# Mutating a helical minibinder against a DUF3572 protein

The target is a DUF3572 domain-containing protein from Rhodobacterales, possibly just one domain of it.

Target sequence: MMNEATAQTIALNVLTWLAGDDDLFAIFMGSSGMSAQELAQRAGEAEVLAAVLDFVTMDDAWVLRWAEETGGAPTAPMEARMALPGGAQVNWT

The site is mostly helical, mixing leucine, alanine and phenylalanine with polar and acidic residues. A 71-residue minibinder was modelled against it with two helices.

Starting binder: DEEDEAKIEFLKIFAEAIERIFKRQFREYAENEEMSEEEKERAMSSLKRQYRMAQERLERLLEKRKKREEQ

This is the structural model for those sequences.
């Protein structure tokens, strides 16, 4: 099981990738309700990093793009989400 | 223009935040007593690679935005 420090690092990598895609970054800001300044100031918070992972994992195509562009493992964003606060609730049952 | 300025400010603040967060995470691995010595070395090496990649990407994004602003 992935530890929280590793999960936070993966989430930061995803956020960095997201920041380089103007269209996706705008969609994330709209859906999360956070401004770019707020995101930068709060990037170390577990809740913000979890929101980044929730966003990117909504669409398999976004996860695959991230993996291709960064060299990361396609399973890493979901594994990271499960290691952050609230991740165990993903099963909903 | 306003969009570019907001992105440049975000990238500058975010780069500083990443450095602070990475240093904290590196320390947390170093102090983790549940991991073997080999596991720590692998995890800390992975963190260093991820940090370097993130900083290089942020530098490129900042440079790209500054060139667009100068036009």
């Amino acid at each position: 099981m992935m530890n929280e420090a590793t999960a936070q690092t993966i989430a930061l990598n995803v956020l960095t990738w997201l920041a380089g895609d103007d269209d996706l970054f705008a969609i994330f800001m709209g859906s999360s309700g956070m401004s770019a300044q707020e995101l930068a100031q709060r990037a170390g918070e577990a809740e913000v990093l979890a929101a980044v992972l929730d966003f990117v994992t909504m669409d398999d195509a976004w996860v695959l793009r991230w993996a291709e562009e960064t060299g990361g493992a396609p399973t890493a964003p979901m594994e990271a989400r499960m290691a952050l606060p609230g991740g165990a609730q993903v099963n909903w049952t | 223009d306003e969009e570019d300025e907001a992105k440049i400010e975000f990238l500058k603040i975010f780069a500083e935040a990443i450095e602070r967060i990475f240093k904290r995470q590196f320390r947390e691995y170093a102090e983790n007593e549940e991991m073997s010595e080999e596991e720590k070395e692998r995890a800390m090496s992975s963190l260093k690679r991820q940090y370097r990649m993130a900083q290089e990407r942020l530098e490129r994004l900042l440079e790209k935005r500054k060139k667009r602003e100068e036009q």

All structures and changes in binding here were computed, not measured. Mutations are always in the binder, and each step was built on and compared with the current lead, initially the starting design.

## Step 1: Lys7Met

Lys7, in the first helix, formed a salt bridge with target Asp22 and lay against target Phe25. The predicted interaction was essentially unaffected by Lys7Met. Methionine lost the bridge but kept the ring contact, which apparently sufficed here. The starting design remained the lead.

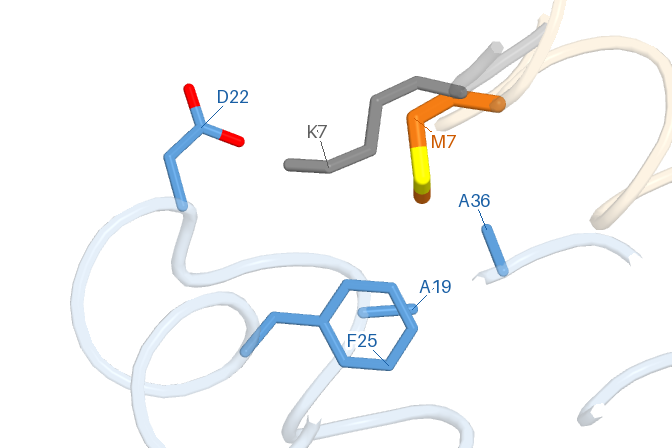
Lys7Met near target Asp22 and Phe25, with the old side chain gray, the new one orange and target residues blue. Only one of the repeated predictions is pictured each time, with dashes for its possible hydrogen bonds; some don't hold up in repeat predictions, and the text doesn't count them.

## Step 2: Ile21Lys/Leu61Ala

Ile21 rested on target Leu12 and Gly44, and Leu61, in the second helix, on target Gly20. The variant was predicted to bind far worse and was dropped. No reliable pose emerged; a charge on the nonpolar patch or the shortened leucine could be responsible.

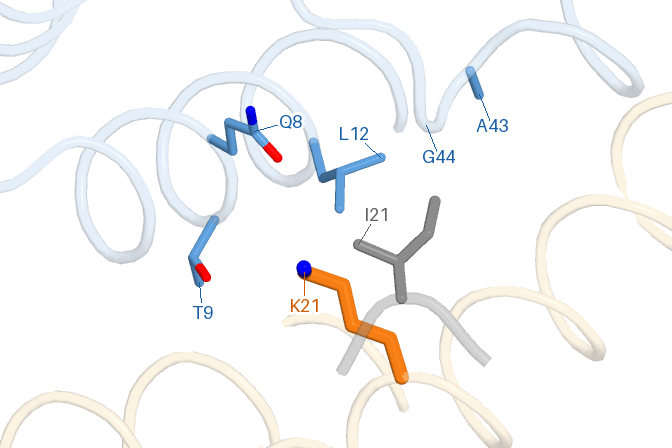
Ile21Lys near target Leu12, Ala43 and Gly44.

## Step 3: Ile18Ser/Gln25Arg/Glu28Asp

Gln25 hydrogen-bonded to target Gln8, Thr9 and the Ala5 backbone. Ile18 grazed target Leu12 and Thr16, and Glu28 grazed target Ala5. The computed verdict was much worse, with no convincing placement. Arginine may have fitted poorly, or serine weakened the helix's nonpolar face. None was kept.

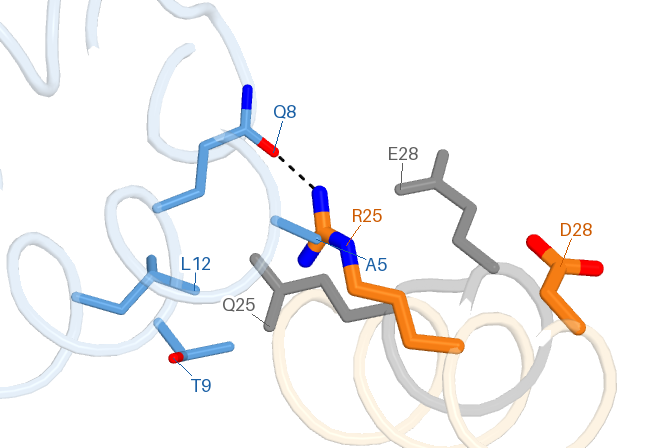
Gln25Arg and Glu28Asp near target Ala5, Gln8 and Thr9.

## Step 4: Ala54Ile

Ala54, in the second helix, only just reached target Thr16. The modelled interaction benefited greatly, and this became the current lead. Isoleucine settled against target Leu12 and Asn13, probably filling space that a methyl group left empty. Binder Arg57 gained a hydrogen bond to the target's Glu69 backbone, while binder Tyr29 lost its bond to target Thr6.

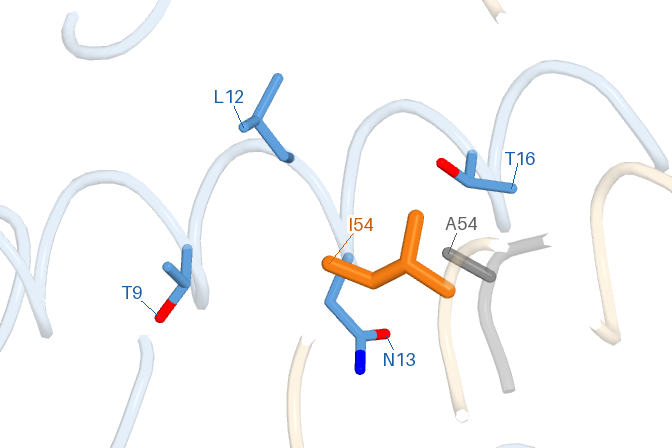
Ala54Ile near target Leu12, Asn13 and Thr16.

## Step 5: Phe10Tyr/Ile13Met/Arg24Met/Tyr51Leu

Phe10 sat among target Ala19, Phe25, Ala36 and Ala40, and Ile13 also met that Ala40. Arg24 and Tyr51 had no steady partners. This variant was expected to bind far more weakly and was discarded. Its pose was unresolved. A tyrosine hydroxyl in a nonpolar pocket is one suspect among the four.

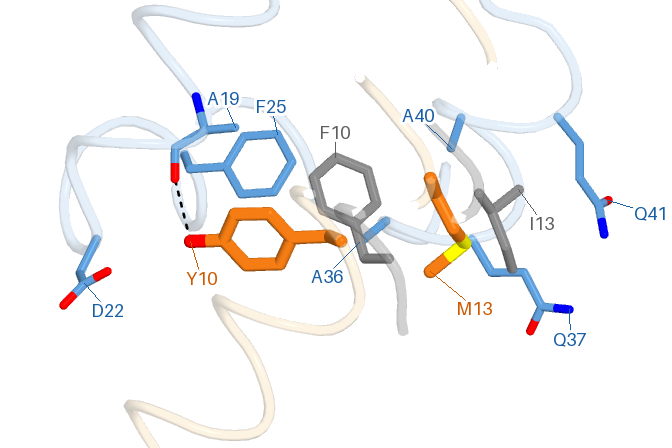
Phe10Tyr and Ile13Met near target Phe25, Ala36 and Ala40.

## Step 6: Lys7Met

In the current lead, Lys7 still paired with target Asp22. This time the prediction for Lys7Met worsened sharply, leaving no trustworthy pose, and lysine stayed. The contacts do not explain the difference from step 1; tolerance in one background evidently need not transfer.

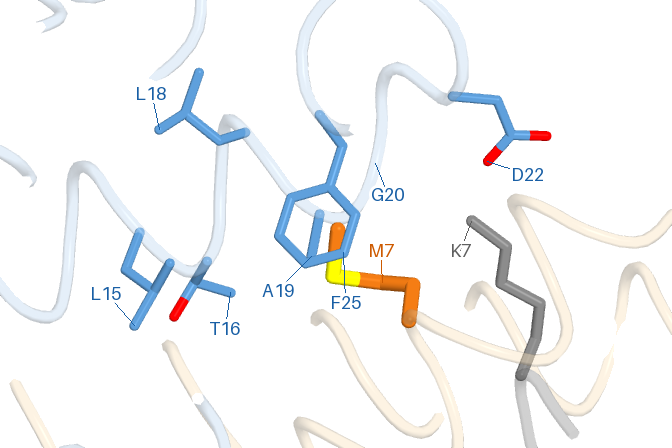
Lys7Met laid onto the earlier design's pose, near target Ala19, Asp22 and Phe25.

## Step 7: Phe10Ile/Phe14Glu/Tyr29Leu

Phe10 occupied its pocket, Phe14 contacted target Leu12, Leu15, Thr16, Ala40 and Ala43, and Tyr29 brushed target Asn3 and Ala5. The predicted interaction suffered badly, so the lead stood. The binder adopted a different pose, with Glu14 hydrogen-bonding to target Asn13 and Thr16, Ile10 touching target Leu15, Thr16, Leu39 and Ala40, and Leu29 disengaged. The new polar bonds probably could not replace two buried rings.

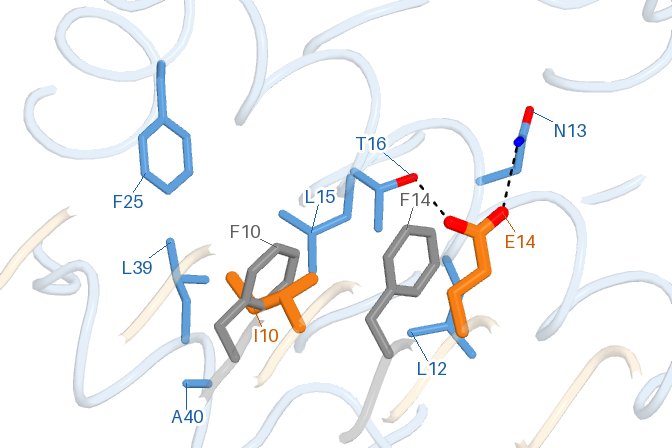
Phe14Glu and Phe10Ile near target Leu12, Asn13, Leu15 and Thr16, with the old binder laid onto the new pose.

## Step 8: Gln25Val/Gln50Ser/Tyr51Thr

Gln25 touched target Ala5 and hydrogen-bonded to target Gln8, Gln50 bonded to target Thr9, and Tyr51 had no partner. The variant was predicted to bind worse and was set aside. The pose shifted: Val25 met target Ala5 and Thr9, and Ser50 bonded to target Asn13. Despite new contacts elsewhere, binder Ile54 left target Leu12 and Asn13, a plausible source of the cost.

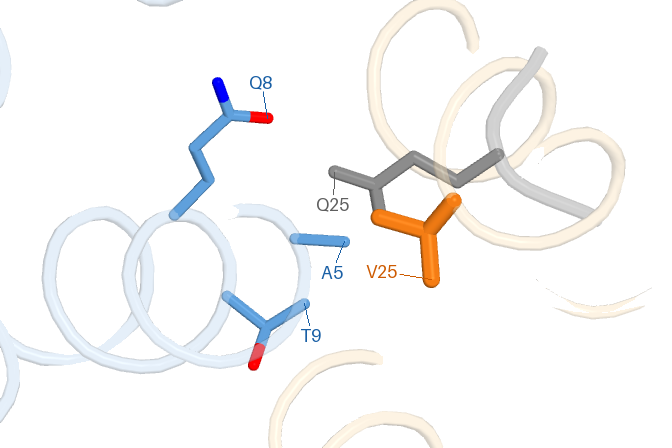
Gln25Val near target Ala5, Gln8 and Thr9.

## Step 9: Ile21Pro/Arg24His

Ile21 covered target Leu12 and Gly44, while Arg24 held nothing consistently. The computed verdict was far worse, with no dependable pose, and both were rejected. Proline lacks the amide hydrogen a helix needs and may have distorted this one, although the histidine cannot be excluded.

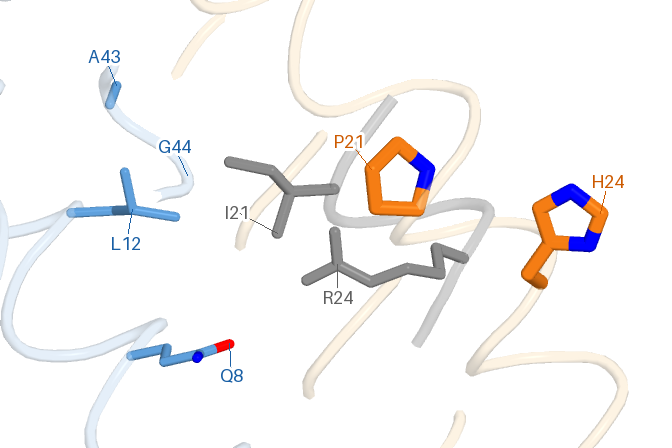
Ile21Pro and Arg24His laid onto the earlier design's pose, near target Gln8, Leu12 and Gly44.

## Step 10: Glu34Ser

Glu34 lay in the binder's loop, clear of the target. The modelled interaction was about unchanged. Serine found no partner either, as expected away from the interface, and was not carried forward.

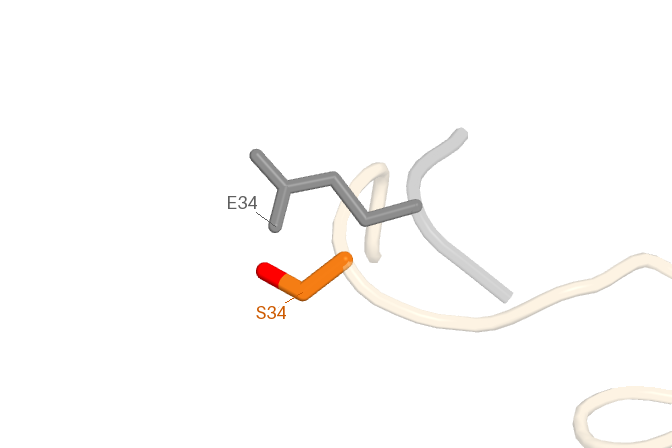
Glu34Ser, with no target residue close enough to draw.

## Step 11: Leu58Phe

Leu58, in the second helix, leaned on target Thr16. The variant was expected to bind much worse, so leucine stayed. Phenylalanine kept that contact, but binder Leu61 lost target Ala19. The bulkier ring may have propped the helix away.

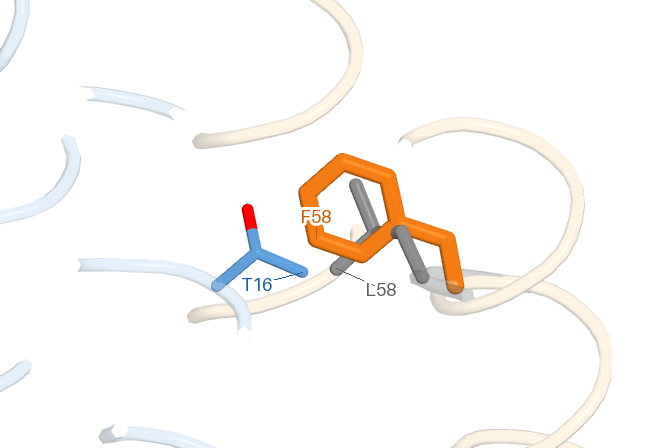
Leu58Phe beside target Thr16.

## Step 12: Arg24Val

Arg24, in the first helix, had no persistent target contact. Predicted binding dropped steeply, and the lead was retained. Valine made no contact either, but the pose moved, separating binder Gln50 from target Thr9 and binder Ile54 from target Leu12 and Asn13. The effect looks indirect, perhaps reflecting valine's weaker helix preference.

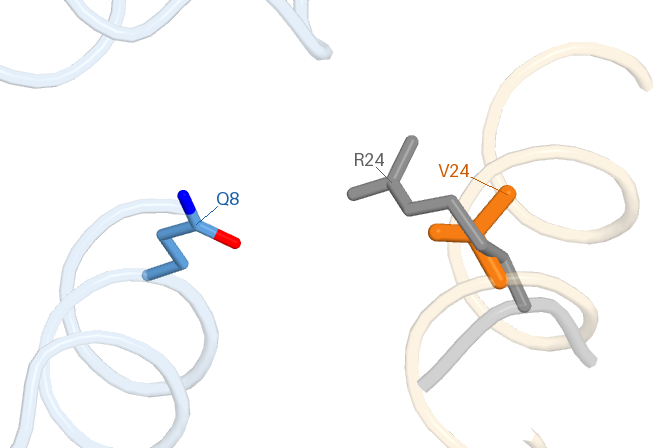
Arg24Val near target Gln8.

## Step 13: Phe10Asn/Ile21Val/Gln25Phe/Arg57Asp

Phe10 filled its pocket, Ile21 covered target Leu12 and Gly44, and Gln25 met target Ala5 and Gln8. Arg57 touched target Thr16 and the Glu69 backbone. The computed interaction suffered heavily, with no credible pose, and nothing was kept. A small polar asparagine seems ill-suited to the pocket, but it was not tested alone.

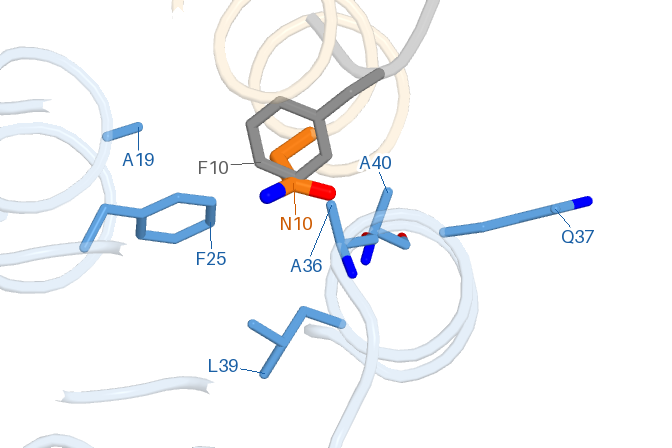
Phe10Asn laid onto the earlier design's pose, near target Ala19, Phe25, Ala36 and Ala40.

## Step 14: Ala17Ile/Tyr51Leu/Arg65Phe

Ala17 skimmed target Ala40, Tyr51 had no partner, and Arg65 formed a salt bridge with target Asp22. The variant was predicted to bind better and became the current lead. Ile17 lightly touched target Ala40, Gln41, Ala43 and Gly44, Phe65 grazed target Ala19 and Asp22, and Leu51 stayed clear. Binder Lys64 gained a hydrogen bond to the target's Gly20 backbone. Broader nonpolar coverage may have outweighed the lost bridge.

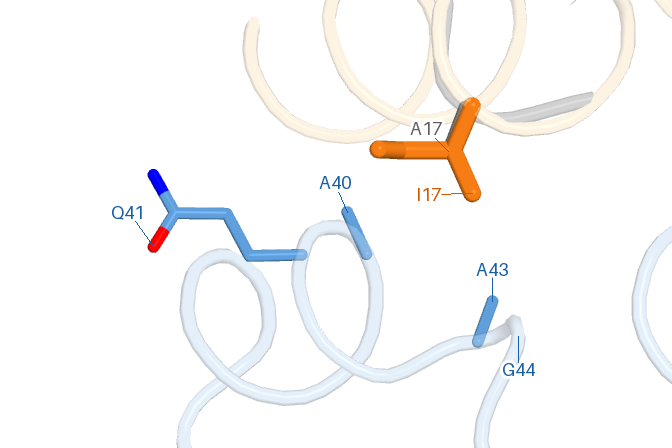
Ala17Ile near target Ala40, Gln41, Ala43 and Gly44.

## Step 15: Lys7Met/Ile21Val/Lys64Arg

Lys7 paired with target Asp22, Ile21 lay on target Leu12 and Gly44, and Lys64 bonded to the target's Gly20 backbone. The modelled verdict was much worse, and the lead held. Met7 touched target Phe25, Val21 kept only target Leu12, and Arg64 added a bridge to target Asp22. Binder Ile54 lost target Leu12, which may have mattered more than the new bridge.

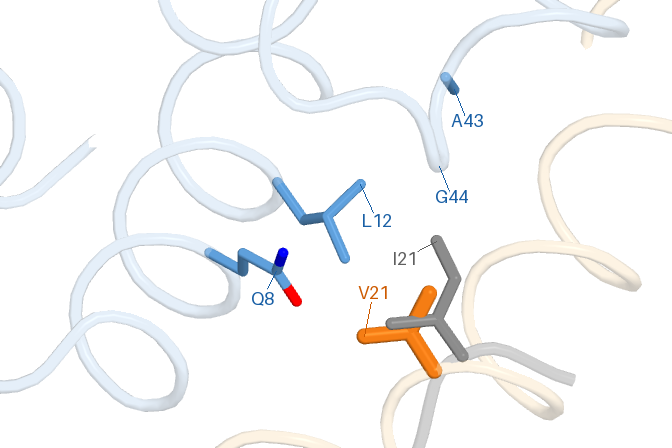
Ile21Val near target Leu12, Ala43 and Gly44.

## Step 16: Ala6Ile/Gln25Leu/Arg57Ala/Glu70Ala

Gln25 hydrogen-bonded to target Gln8 and the Ala5 backbone. Arg57 contacted target Thr16, Trp17 and the Glu69 backbone, while Ala6 and Glu70 had no steady contacts. The predicted interaction benefited, and all four entered the current lead. Leu25 and binder Tyr29 rested on target Ala5, Ile6 brushed target Met29 and Ala36, Ala57 skimmed target Thr16, and Ala70 stayed free. Nonpolar contact apparently compensated for the lost hydrogen bonds, though no single mutation can be credited.

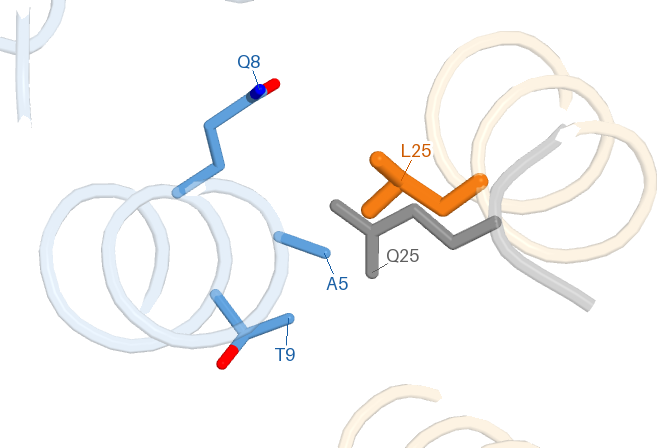
Gln25Leu near target Ala5, Gln8 and Thr9.

## Step 17: Ile13Val/Phe14Thr/Leu47Phe/Phe65Asn

Ile13 met target Gln37 and Ala40, and Phe14 nestled among target Leu12, Leu15, Thr16 and Ala43. Leu47 grazed target Thr9, and Phe65 covered target Gly20. The variant was expected to bind far worse and was abandoned. It could not be placed reliably; losing the central ring at position 14 is a likely contributor.

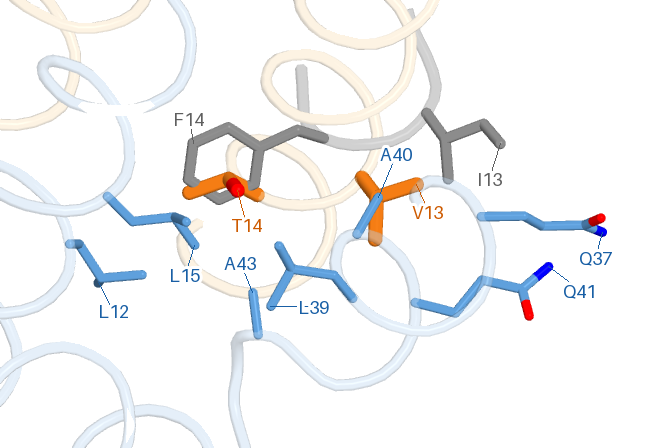
Phe14Thr and Ile13Val laid onto the earlier design's pose, near target Leu12, Leu15, Ala40 and Ala43.

## Step 18: Ile18Val/Ile21Val

Both isoleucines contacted target Leu12, and Ile21 also reached target Ala43 and Gly44. Computed binding improved, and both mutations were kept. Val21 retained target Leu12 and Val18 just touched it, while binder Phe22 gained contact there. Binder Ile17 met target Ala43 and binder Leu61 met target Ala19, although some peripheral contacts went. Trimming may have let neighbours settle closer. Ile21Val also appeared in steps 13 and 15, so its value probably depends on context.

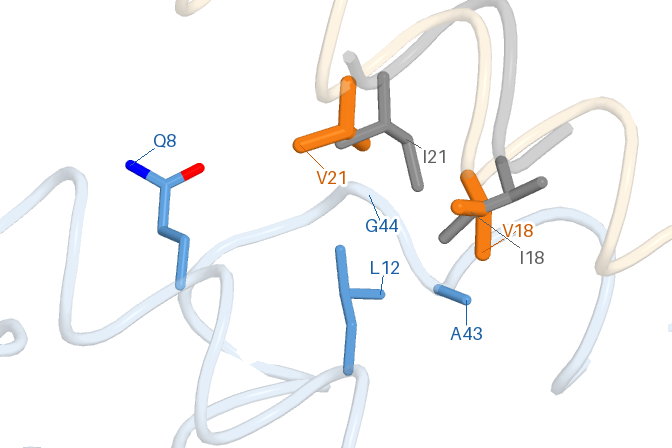
Ile21Val and Ile18Val near target Leu12, Ala43 and Gly44.

## What the target wants

The step 18 design was the best overall, with a confidently modelled interface and far better predicted binding than the start.

Final binder: DEEDEIKIEFLKIFAEIVERVFKRLFREYAENEEMSEEEKERAMSSLKRQLRMIQEALERLLEKFKKREAQ

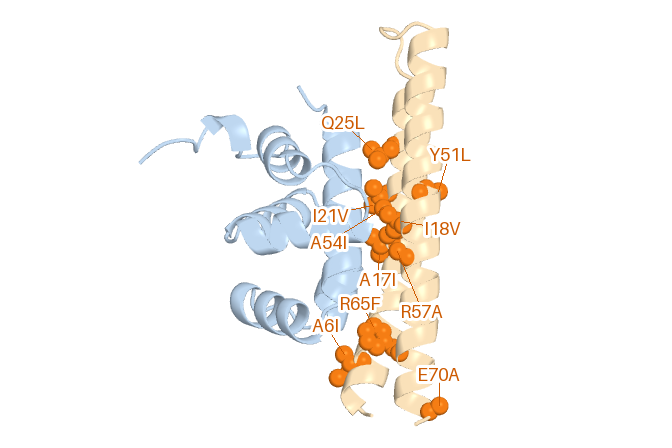
The final complex, with the target pale blue, the binder pale orange and side chains that differ from the start as orange spheres.

The predictions favor a nonpolar centre built on binder Phe10, in the pocket around target Phe25, and Phe14, against target Leu12 and Leu15. Aliphatic side chains suit binder positions 13, 17, 21 and 25 along that helix. On the second helix, they favor Ile54 against target Leu12 and Asn13, the only gain isolated to one mutation, and leucines at 58 and 61 over target Thr16.

At the rim, the preferred binder offered Lys7 and Arg68 to target Asp22, Lys64 to the target's Gly20 backbone, and Arg24 to target Gln8.

The predictions argue against phenylalanine at binder position 58, valine at 24, and changes that dislodge Ile54. Less directly, because these came in combinations, they disfavor replacing either central phenylalanine or putting a charge or proline at 21.